The target is a LysR family transcriptional regulator from Lactobacillus, and the sequence used may cover just one domain of it. Its binding site is a mostly helical surface that mixes hydrophobic side chains with polar and charged ones.

Target sequence: MDLKPKRMITMEINKLKTFVELASTLSFSETAANLFINQSSVSKQIKSLERELNCELFIRSNRQVRMTEYAKILFPAAQKIIKLNDQALSDLRNCIQDRYDKIIIGVLPIFWNYSFFDQISSFKR

Starting nanobody (VHH): QVQLQESGGGLVQAGGSLRLSCAASGGTDSLFAMGWFRQAPGKEREFVAASSWVTGSTYYADSVRGRFTISRDNAKNTVYLEMNSLKPEDTAVYYCAAIAYSGGGIRDPEQYDFWGQGTQVTVSS

Predicted starting complex, target first:
């Protein structure tokens, strides 16, 4: 029995994204493939999130994965958190890009990026 | 209420291509996913493809993987289905559908909150 004071609960964005993807596929292997990570990493992220929330989010039974009632409560909130996070980053990126467009002197990043992109493409072969 | 408007169905020769569109309007901020189901005469409605607005993942039925491509335009709240290498077996009414409130099981039609009226796709030999 753990008698320590309750720690502050945090939910990392990457774990929420893994949670939402697993809720969509109901498959650890498909989730891993879609996120470009291995299946043990998906399992560890989900277990970490469950530990932080002190509840189970998924049940494995007879080669099936299904959401618990706790996961059904979390899912719409997780969706909104992820969308808001992505929107905030997009807004910042757009503001930064506008500043770079106004500051560019003599060297056009677009031309440099095309040249660099051509070198990367040749190397990848 | 979210409203879904489909377009792009029609008659096409086997081996041909067709592009379906589905535009969402009305209360679309909470959309999690949009996708396509199809129903041939005398058969159950089956999952075809879906795209998540939250994770960016795309999902395909095995029968269409590699031939169909789903894509989206976030600014227009529109999803597209590019259908290539069409076969007579692809003949069906294609329904656009969206998830806003429910979670889990992107392939489960019961999780979809909104449905379009359907568009006929007919593939002749």
């Amino acid at each position: 029995m753990d008698l320590k004071p309750k720690r502050m609960i945090t939910m990392e964005i990457n774990k929420l994204k893994t949670f939402v993807e697993l809720a969509s596929t109901l498959s650890f292997s498909e989730t891993a493939a879609n996120l470009f990570i291995n299946q043990s990493s998906v399992s560890k992220q989900i277990k970490s999130l469950e530990r932080e929330l002190n509840c189970e989010l998924f049940i494995r039974s007879n080669r099936q994965v299904r959401m618990t009632e706790y996961a059904k409560i979390l899912f719409p909130a997780a969706q909104k958190i992820i969308k808001l996070n992505d929107q905030a980053l997009s807004d910042l990126r757009n503001c930064i890009q506008d500043r770079y467009d106004k500051i560019i002197i003599g060297v056009l990043p677009i031309f440099w990026n095309y040249s660099f992109f051509d070198q990367i493409s040749s190397f990848k072969r | 209420q979210v409203q879904l408007q489909e377009s792009g169905g029609g008659l096409v020769q086997a081996g041909g291509s067709l592009r379906l569109s589905c535009a969402a309007s009305g209360g679309t901020d909470s959309l999690f996913a949009m996708g396509w189901f199809r129903q041939a005469p005398g058969k159950e409605r089956e999952f075809v493809a879906a795209s998540s607005w939250v994770t960016g993942s795309t999902y395909y039925a095995d029968s269409v993987r590699g031939r169909f491509t789903i894509s989206r335009d976030n600014a227009k709240n529109t999803v597209y289905l590019e259908m290539n290498s069409l076969k007579p077996e692809d003949t069906a009414v294609y329904y656009c559908a969206a998830i806003a409130y429910s979670g889990g099981g992107i392939r489960d039609p019961e999780q979809y909150d909104f449905w379009g009226q359907g568009t006929q796709v007919t593939v002749s030999s």

Numbering runs sequentially along each chain, without an antibody scheme. All structures and binding effects here are computed, not measured, and may be mistaken.

At the start, the binder's CDR1 lies against target Val20, Phe75, Gln79 and Lys83. CDR2 reaches Ile82 and surrounds target Glu21 with hydrogen bonds from Thr55, Ser57 and Tyr59. CDR3 pairs its backbone with target Ala23 and Ser24, and its Arg107 forms a salt bridge with target Glu30. Each trial mutates the binder and is compared with the reference, the best design so far.

Trial 1 changes Ser52 to Asn and Ser57 to Arg in CDR2. Ser52 has no stable contact, while Ser57 hydrogen-bonds to target Glu21. The variant ranks worse. Arg57 forms a salt bridge with Glu21 and Asn52 grazes target Ser24 and Gln79, but binder Thr55 loses Val20 and Glu21, and binder Leu31 loses its bond to Lys83. The long arginine may unsettle its neighbors, costing more than the charge pair returns.

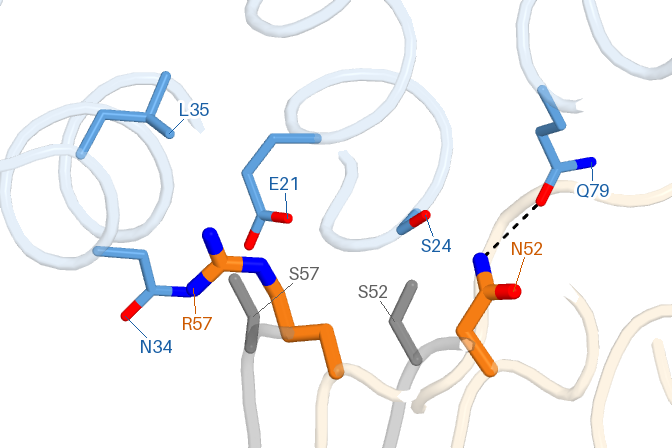
Ser57 to Arg and Ser52 to Asn near target Glu21, Ser24 and Gln79, with old side chains gray, new ones orange and target residues blue. Each close-up shows one of several predicted models, with close polar atoms joined by dashes; the discussion ignores those that don't recur across predictions.

Trial 2 combines Ser57 to Gly, at the Glu21 hydrogen bond, with Gly105 to Pro, where the CDR3 backbone bonds to target Ala23. Predicted affinity is about unchanged. Binder positions 55 and 57 lose their bonds to Glu21, Pro105 rests against target Leu26, and binder Phe32 shifts from Val20 and Phe75 toward Lys80 and Lys83. Proline has no backbone NH to donate, but its new packing may offset the losses.

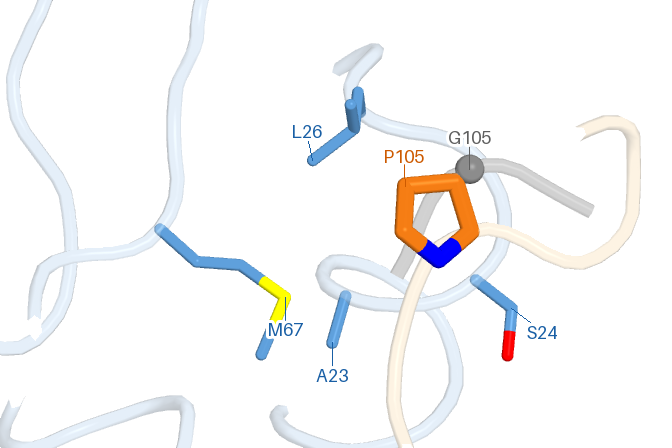
Gly105 to Pro beside target Ala23, Ser24 and Leu26.

Trial 3 makes one mutation in CDR1, Asp29 to Glu, at a residue with a backbone hydrogen bond to target Lys83. The ranking holds steady. Glu29 keeps that bond, as expected when the contact uses the main chain and the charge is conserved.

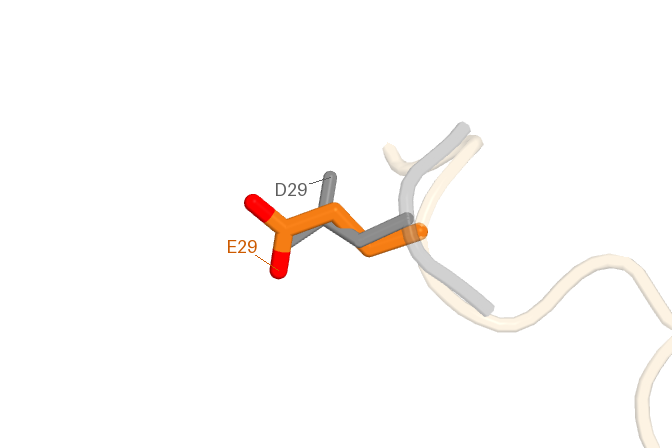
Asp29 to Glu, with no target residue close enough to be drawn.

In trial 4 the mutations are Tyr59 to Phe and Gly104 to Thr. Tyr59 hydrogen-bonds to target Glu21 and leans on it and Thr25, while Gly104 skims Ala23 and Met67. The result is a large predicted loss, and the binder cannot be placed reliably. Phenylalanine lacks the hydroxyl for Glu21 and threonine may restrict the CDR3 backbone, so either could be responsible.

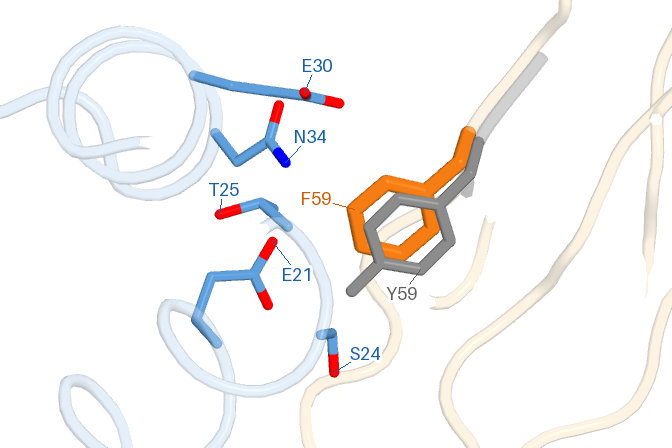
Tyr59 to Phe near target Glu21, Thr25 and Glu30.

Trial 5 tries Asp29 to Asn, Phe32 to Ile and Gly103 to Phe. Asp29 has its bond to target Lys83, Phe32 sits against Val20, Phe75 and Gln79, and Gly103 brushes Met67 and Phe75. This design ranks far worse. Its binding geometry is uncertain, so contacts offer no explanation, though a ring in place of glycine could crowd the loop.

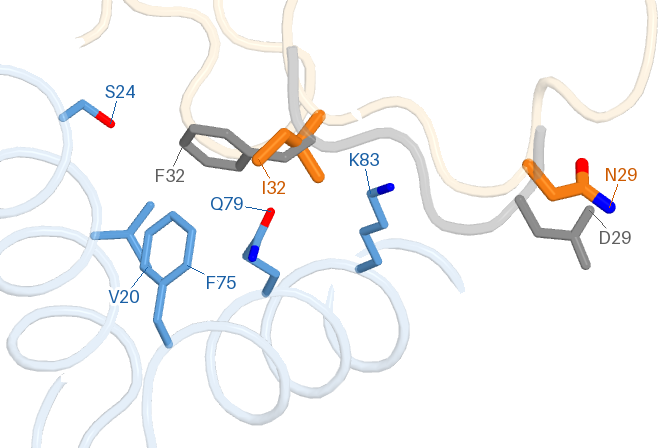
Phe32 to Ile and Asp29 to Asn, with target Val20, Phe75, Gln79 and Lys83.

Trial 6 brings together Asp29 to Glu, Val54 to Trp and Gly105 to Ser. Val54 nestles against target Gln79, Ile82 and Lys83, and the other two make backbone bonds to Lys83 and Ala23. Predicted affinity is much lower, with no dependable model of the complex. Glu29 is neutral alone, which points to the other mutations, and tryptophan may well be too large for the space valine fills.

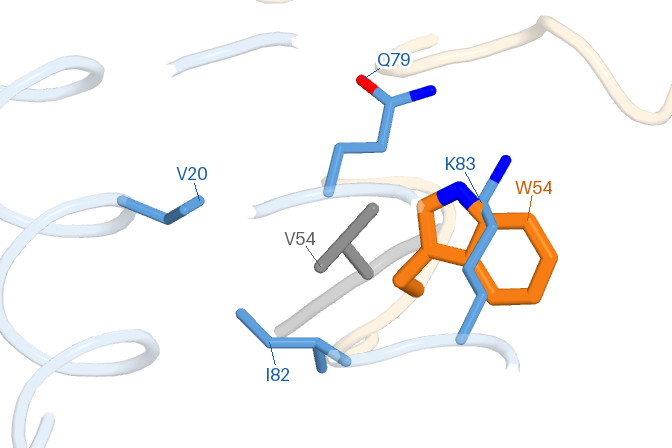
Val54 to Trp, laid onto the earlier design's pose, by target Val20, Gln79, Ile82 and Lys83.

Trial 7 changes Phe32 to Ser, Gly105 to Lys and Ile106 to Val. Phe32 covers target Val20, Phe75 and Gln79, Gly105 bonds to Ala23, and Ile106 touches Ser24 and pairs with its backbone. The outcome is a predicted gain, and this becomes the reference. Ser32 hydrogen-bonds to Gln79, Lys105 lies along target Leu26, and Val106 keeps the backbone pairing. Binder Tyr101 gains contacts with target Pro76 and Gln79, while binder Asp29 releases Lys83. Removing the phenyl ring may let CDR3 settle closer, and lysine's aliphatic stem suits a leucine, but the contributions cannot be separated.

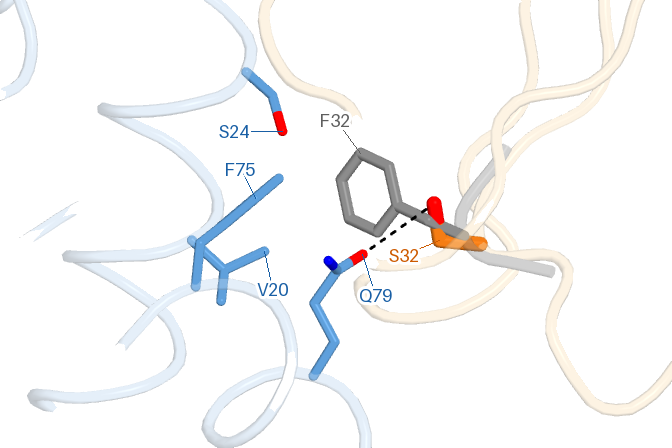
Phe32 to Ser near target Val20, Phe75 and Gln79.

Trial 8 stays in CDR3 with Tyr101 to Ser, Lys105 to His and Val106 to Thr. Tyr101 spans target Pro76, Gln79, Lys80 and Lys83, hydrogen-bonding to Gln79 and Lys83. Lys105 touches Leu26 and Val106 pairs with Ser24. The variant ranks far worse. His105 contacts target Thr25 and Leu26, and Thr106 adds a hydrogen bond to the Ser24 backbone, but Ser101 hardly reaches Gln79. Losing the tyrosine's broad surface is the likeliest cost.

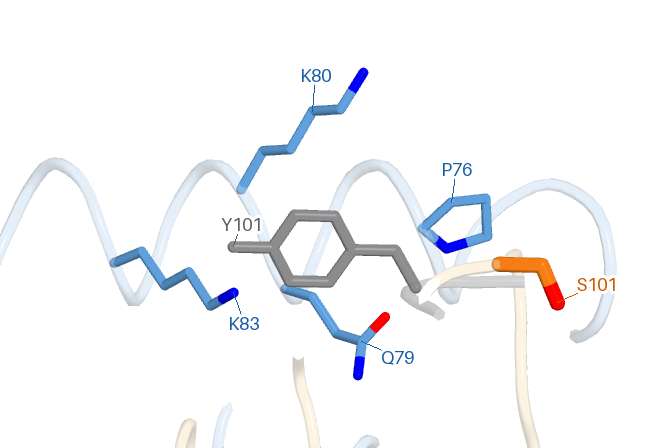
Tyr101 to Ser opposite target Pro76, Gln79, Lys80 and Lys83.

Trial 9 introduces Val54 to Glu, Gly104 to Leu and Lys105 to Met. Val54 meets target Gln79, Ile82 and Lys83, Gly104 passes close to Ala23, Ser24 and Phe75, and Lys105 meets Leu26. A large predicted loss follows, and the docking is unreliable. A carboxylate beside Ile82 could be costly to bury, and leucine may not fit where glycine does.

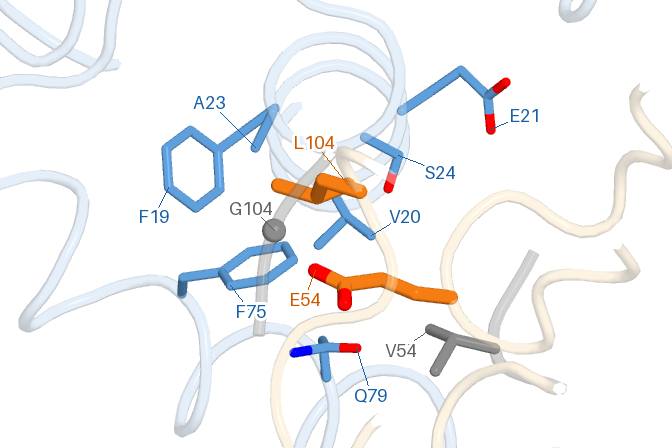
Val54 to Glu and Gly104 to Leu, laid onto the earlier design's pose, with target Val20, Ala23, Ser24, Phe75 and Gln79.

Trial 10 tests Leu31 to Gln, Tyr101 to His and Ser102 to Gly. Leu31 bonds through its backbone to target Lys83, Tyr101 covers the patch from Pro76 to Lys83, and Ser102 grazes Phe75. Predicted affinity is lower. Gln31 and Gly102 preserve their contacts, and binder Ser32 and Val106 gain packing with Phe75 and Ser24, but His101 holds nothing consistently. The smaller, more polar ring seems a poor substitute for tyrosine.

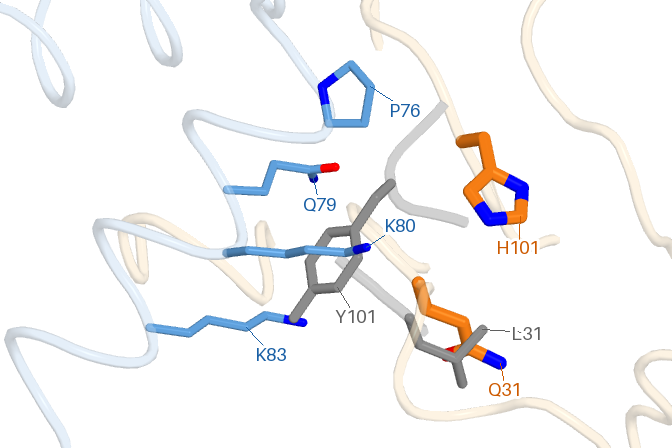
Tyr101 to His and Leu31 to Gln near target Pro76, Gln79, Lys80 and Lys83.

Trial 11 changes only Ser102 to Lys, at a position in faint contact with target Phe75. It ranks better and becomes the reference. Lys102 is just as peripheral, and the differences lie elsewhere. Binder Leu31 gains a backbone bond to Gln79, Ser32 trades its Gln79 bond for packing against Phe75, and Val106 closes on Ser24. Binder Tyr101 gives up Pro76 and its backbone bond to Gln79. The benefit may come from reseating the loops, since lysine's own contacts do not explain it.

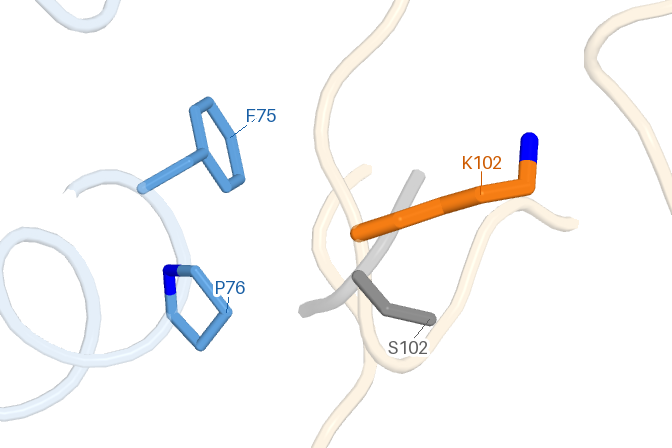
Ser102 to Lys beside target Phe75 and Pro76.

Trial 12 restores two starting residues through Ser32 to Phe and Lys105 to Gly, where the reference touches target Phe75 and Leu26, respectively. Predicted affinity is far lower. Phe32 regains Val20, Phe75 and Gln79, and Gly105 regains the Ala23 backbone bond but leaves Leu26. This supports Ser32 and Lys105 as a pair without showing which matters more.

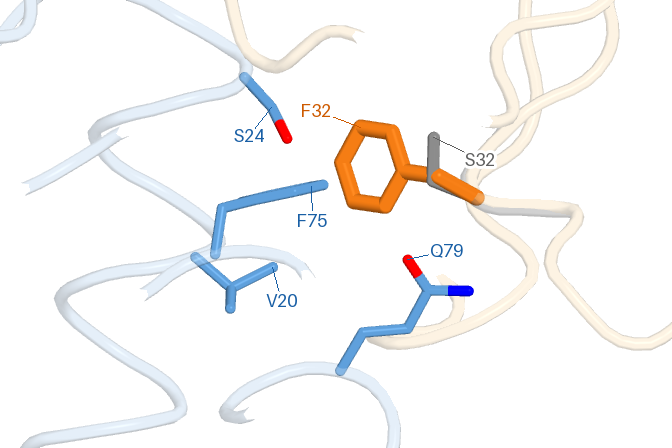
Ser32 to Phe near target Val20, Phe75 and Gln79.

Trial 13 pairs Leu31 to Ile with Ser52 to Asn. Leu31 makes backbone bonds to target Gln79 and Lys83, and Ser52 has no lasting partner. The design shows a predicted gain and takes over as the reference. Ile31 keeps only the Gln79 bond, Asn52 hydrogen-bonds to target Ser24, and binder Thr55 gains packing against Glu21. The longer amide plausibly bridges a gap that serine cannot. Asn52 is also present in trial 1, so that loss may reflect Arg57 or the different surrounding residues.

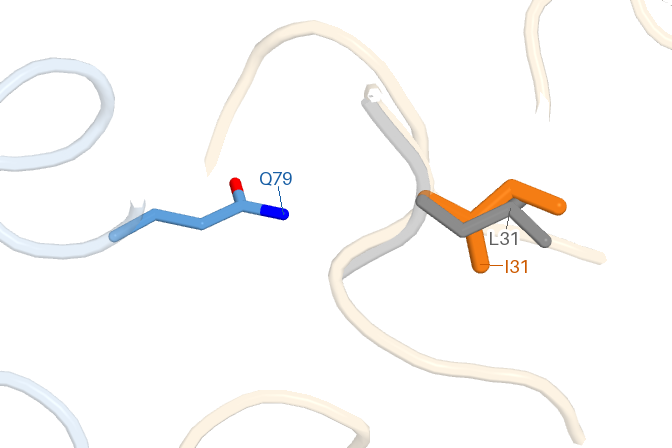
Leu31 to Ile next to target Gln79.

Trial 14 makes Val54 to Thr and Gly104 to Asn. Val54 now sits among target Val20, Gln79 and Ile82, and Gly104 skims Ala23 and Ser24. The variant ranks worse. Thr54 keeps the packing and adds a bond to Gln79, while Asn104 bonds to the Ala23 backbone and touches Met67 and Phase75's ring. Binder Tyr59 gains Thr25, but Ile31 loses Gln79, Ser32 loses Phe75 and Val106 loosens from Ser24. The new polar contacts appear to come at the expense of the existing fit.

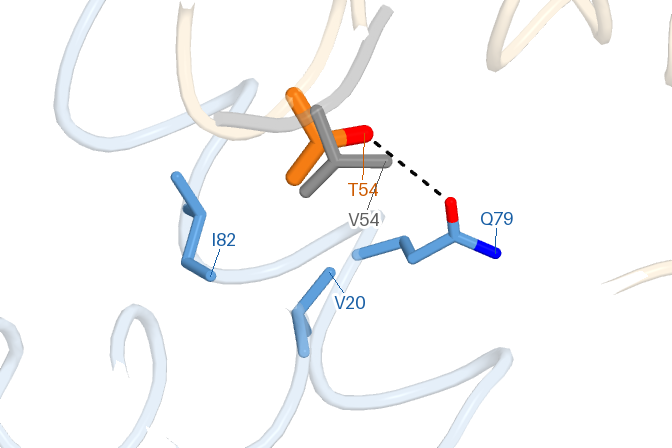
Val54 to Thr among target Val20, Gln79 and Ile82.

Trial 15 combines Tyr59 to Phe with Gly103 to Ser. Tyr59 touches and hydrogen-bonds to target Glu21, and Gly103 brushes Phe75. The predicted loss is large. Ser103 presses against Phe75, and Phe59 leaves Glu21 for target Thr25 and Glu30. The missing hydroxyl is a likely cause, consistent with trial 4, although both trials also replace a glycine.

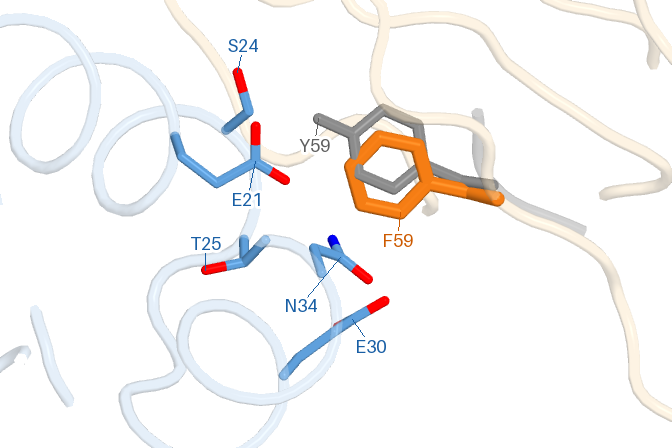
Tyr59 to Phe with target Glu21, Thr25 and Glu30.

Trial 16 changes Ile31 to Gln, Ser57 to Arg and Arg107 to His. The old residues bond to target Gln79, Glu21 and Glu30, respectively. It ranks far worse, with no trustworthy placement of the binder. Histidine is short and mostly neutral, so it probably cannot sustain the Glu30 salt bridge, and Arg57 may again disturb CDR2.

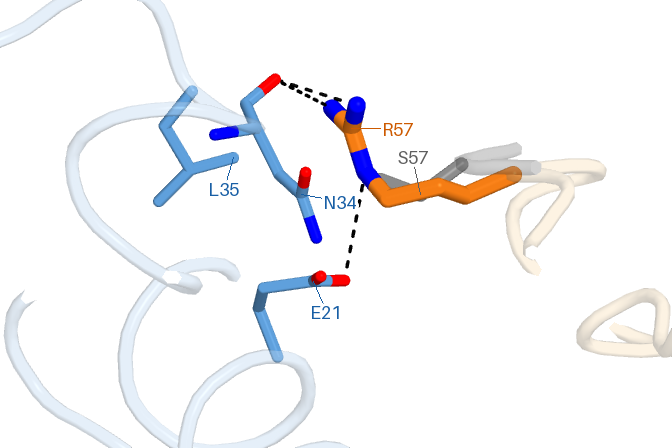
Ser57 to Arg near target Glu21, Asn34 and Leu35.

Trial 17 applies Ser30 to Ile, Tyr59 to Trp and Gly103 to Phe. Ser30 and Gly103 lightly touch target Gln79 and Phe75, while Tyr59 holds Glu21. Predicted affinity drops sharply and the complex is poorly defined. Tryptophan lacks the tyrosine hydroxyl and all three mutations add bulk, but the cause remains unresolved.

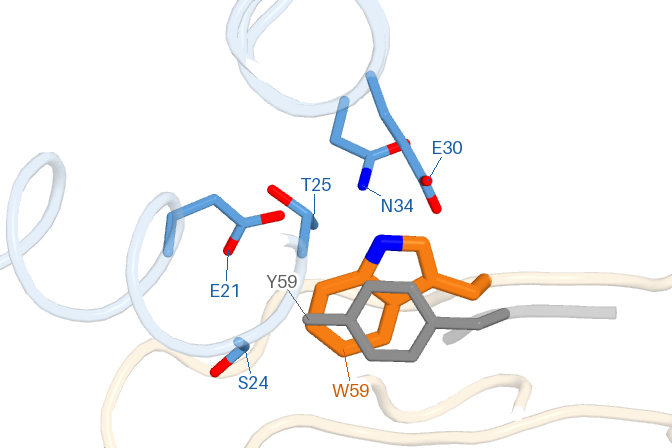
Tyr59 to Trp near target Glu21, Thr25 and Glu30.

The best design overall comes from trial 13 and carries Leu31 to Ile, Phe32 to Ser, Ser52 to Asn, Ser102 to Lys, Gly105 to Lys and Ile106 to Val. It ranks far better than the start, and its interface is predicted with confidence.

Final sequence: QVQLQESGGGLVQAGGSLRLSCAASGGTDSISAMGWFRQAPGKEREFVAASNWVTGSTYYADSVRGRFTISRDNAKNTVYLEMNSLKPEDTAVYYCAAIAYKGGKVRDPEQYDFWGQGTQVTVSS

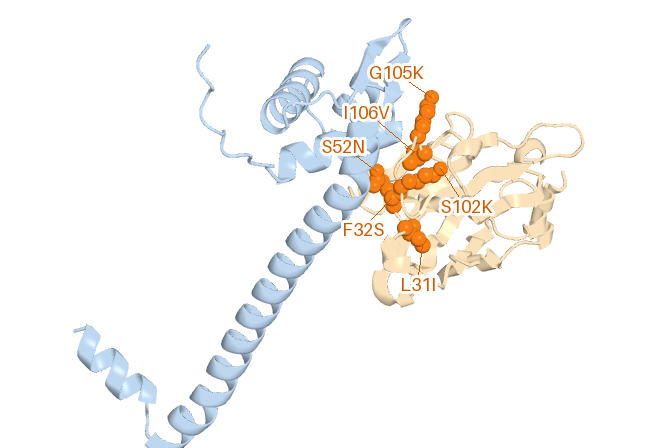
The final complex, with the target pale blue, the binder pale orange and side chains that differ from the start as orange spheres.

The predictions favor a binder that meets target Glu21 with neutral hydrogen-bond donors, above all Tyr59, supported by Thr55 and Ser57. They favor a compact hydrophobic Val54 against target Val20, Gln79 and Ile82, and a small Ser32 by Phe75 together with Lys105 along Leu26. Target Ser24 is held by binder Asn52 and Val106, and Gln79 by the Ile31 backbone. Binder Arg107 and Asp29 supply salt bridges to target Glu30 and Lys83. Lys102 helps, apparently indirectly, and Tyr101 seems worth keeping even though it is not among the final main contacts.

The predictions disfavor arginine at binder position 57, bulky or polar replacements at 54, loss of tyrosine at 59 or 101, and side chains at Gly103 or Gly104, though all of these are tested only alongside other mutations. A new hydrogen bond or salt bridge brings no predicted gain in the trials where it comes with the loss of several existing contacts.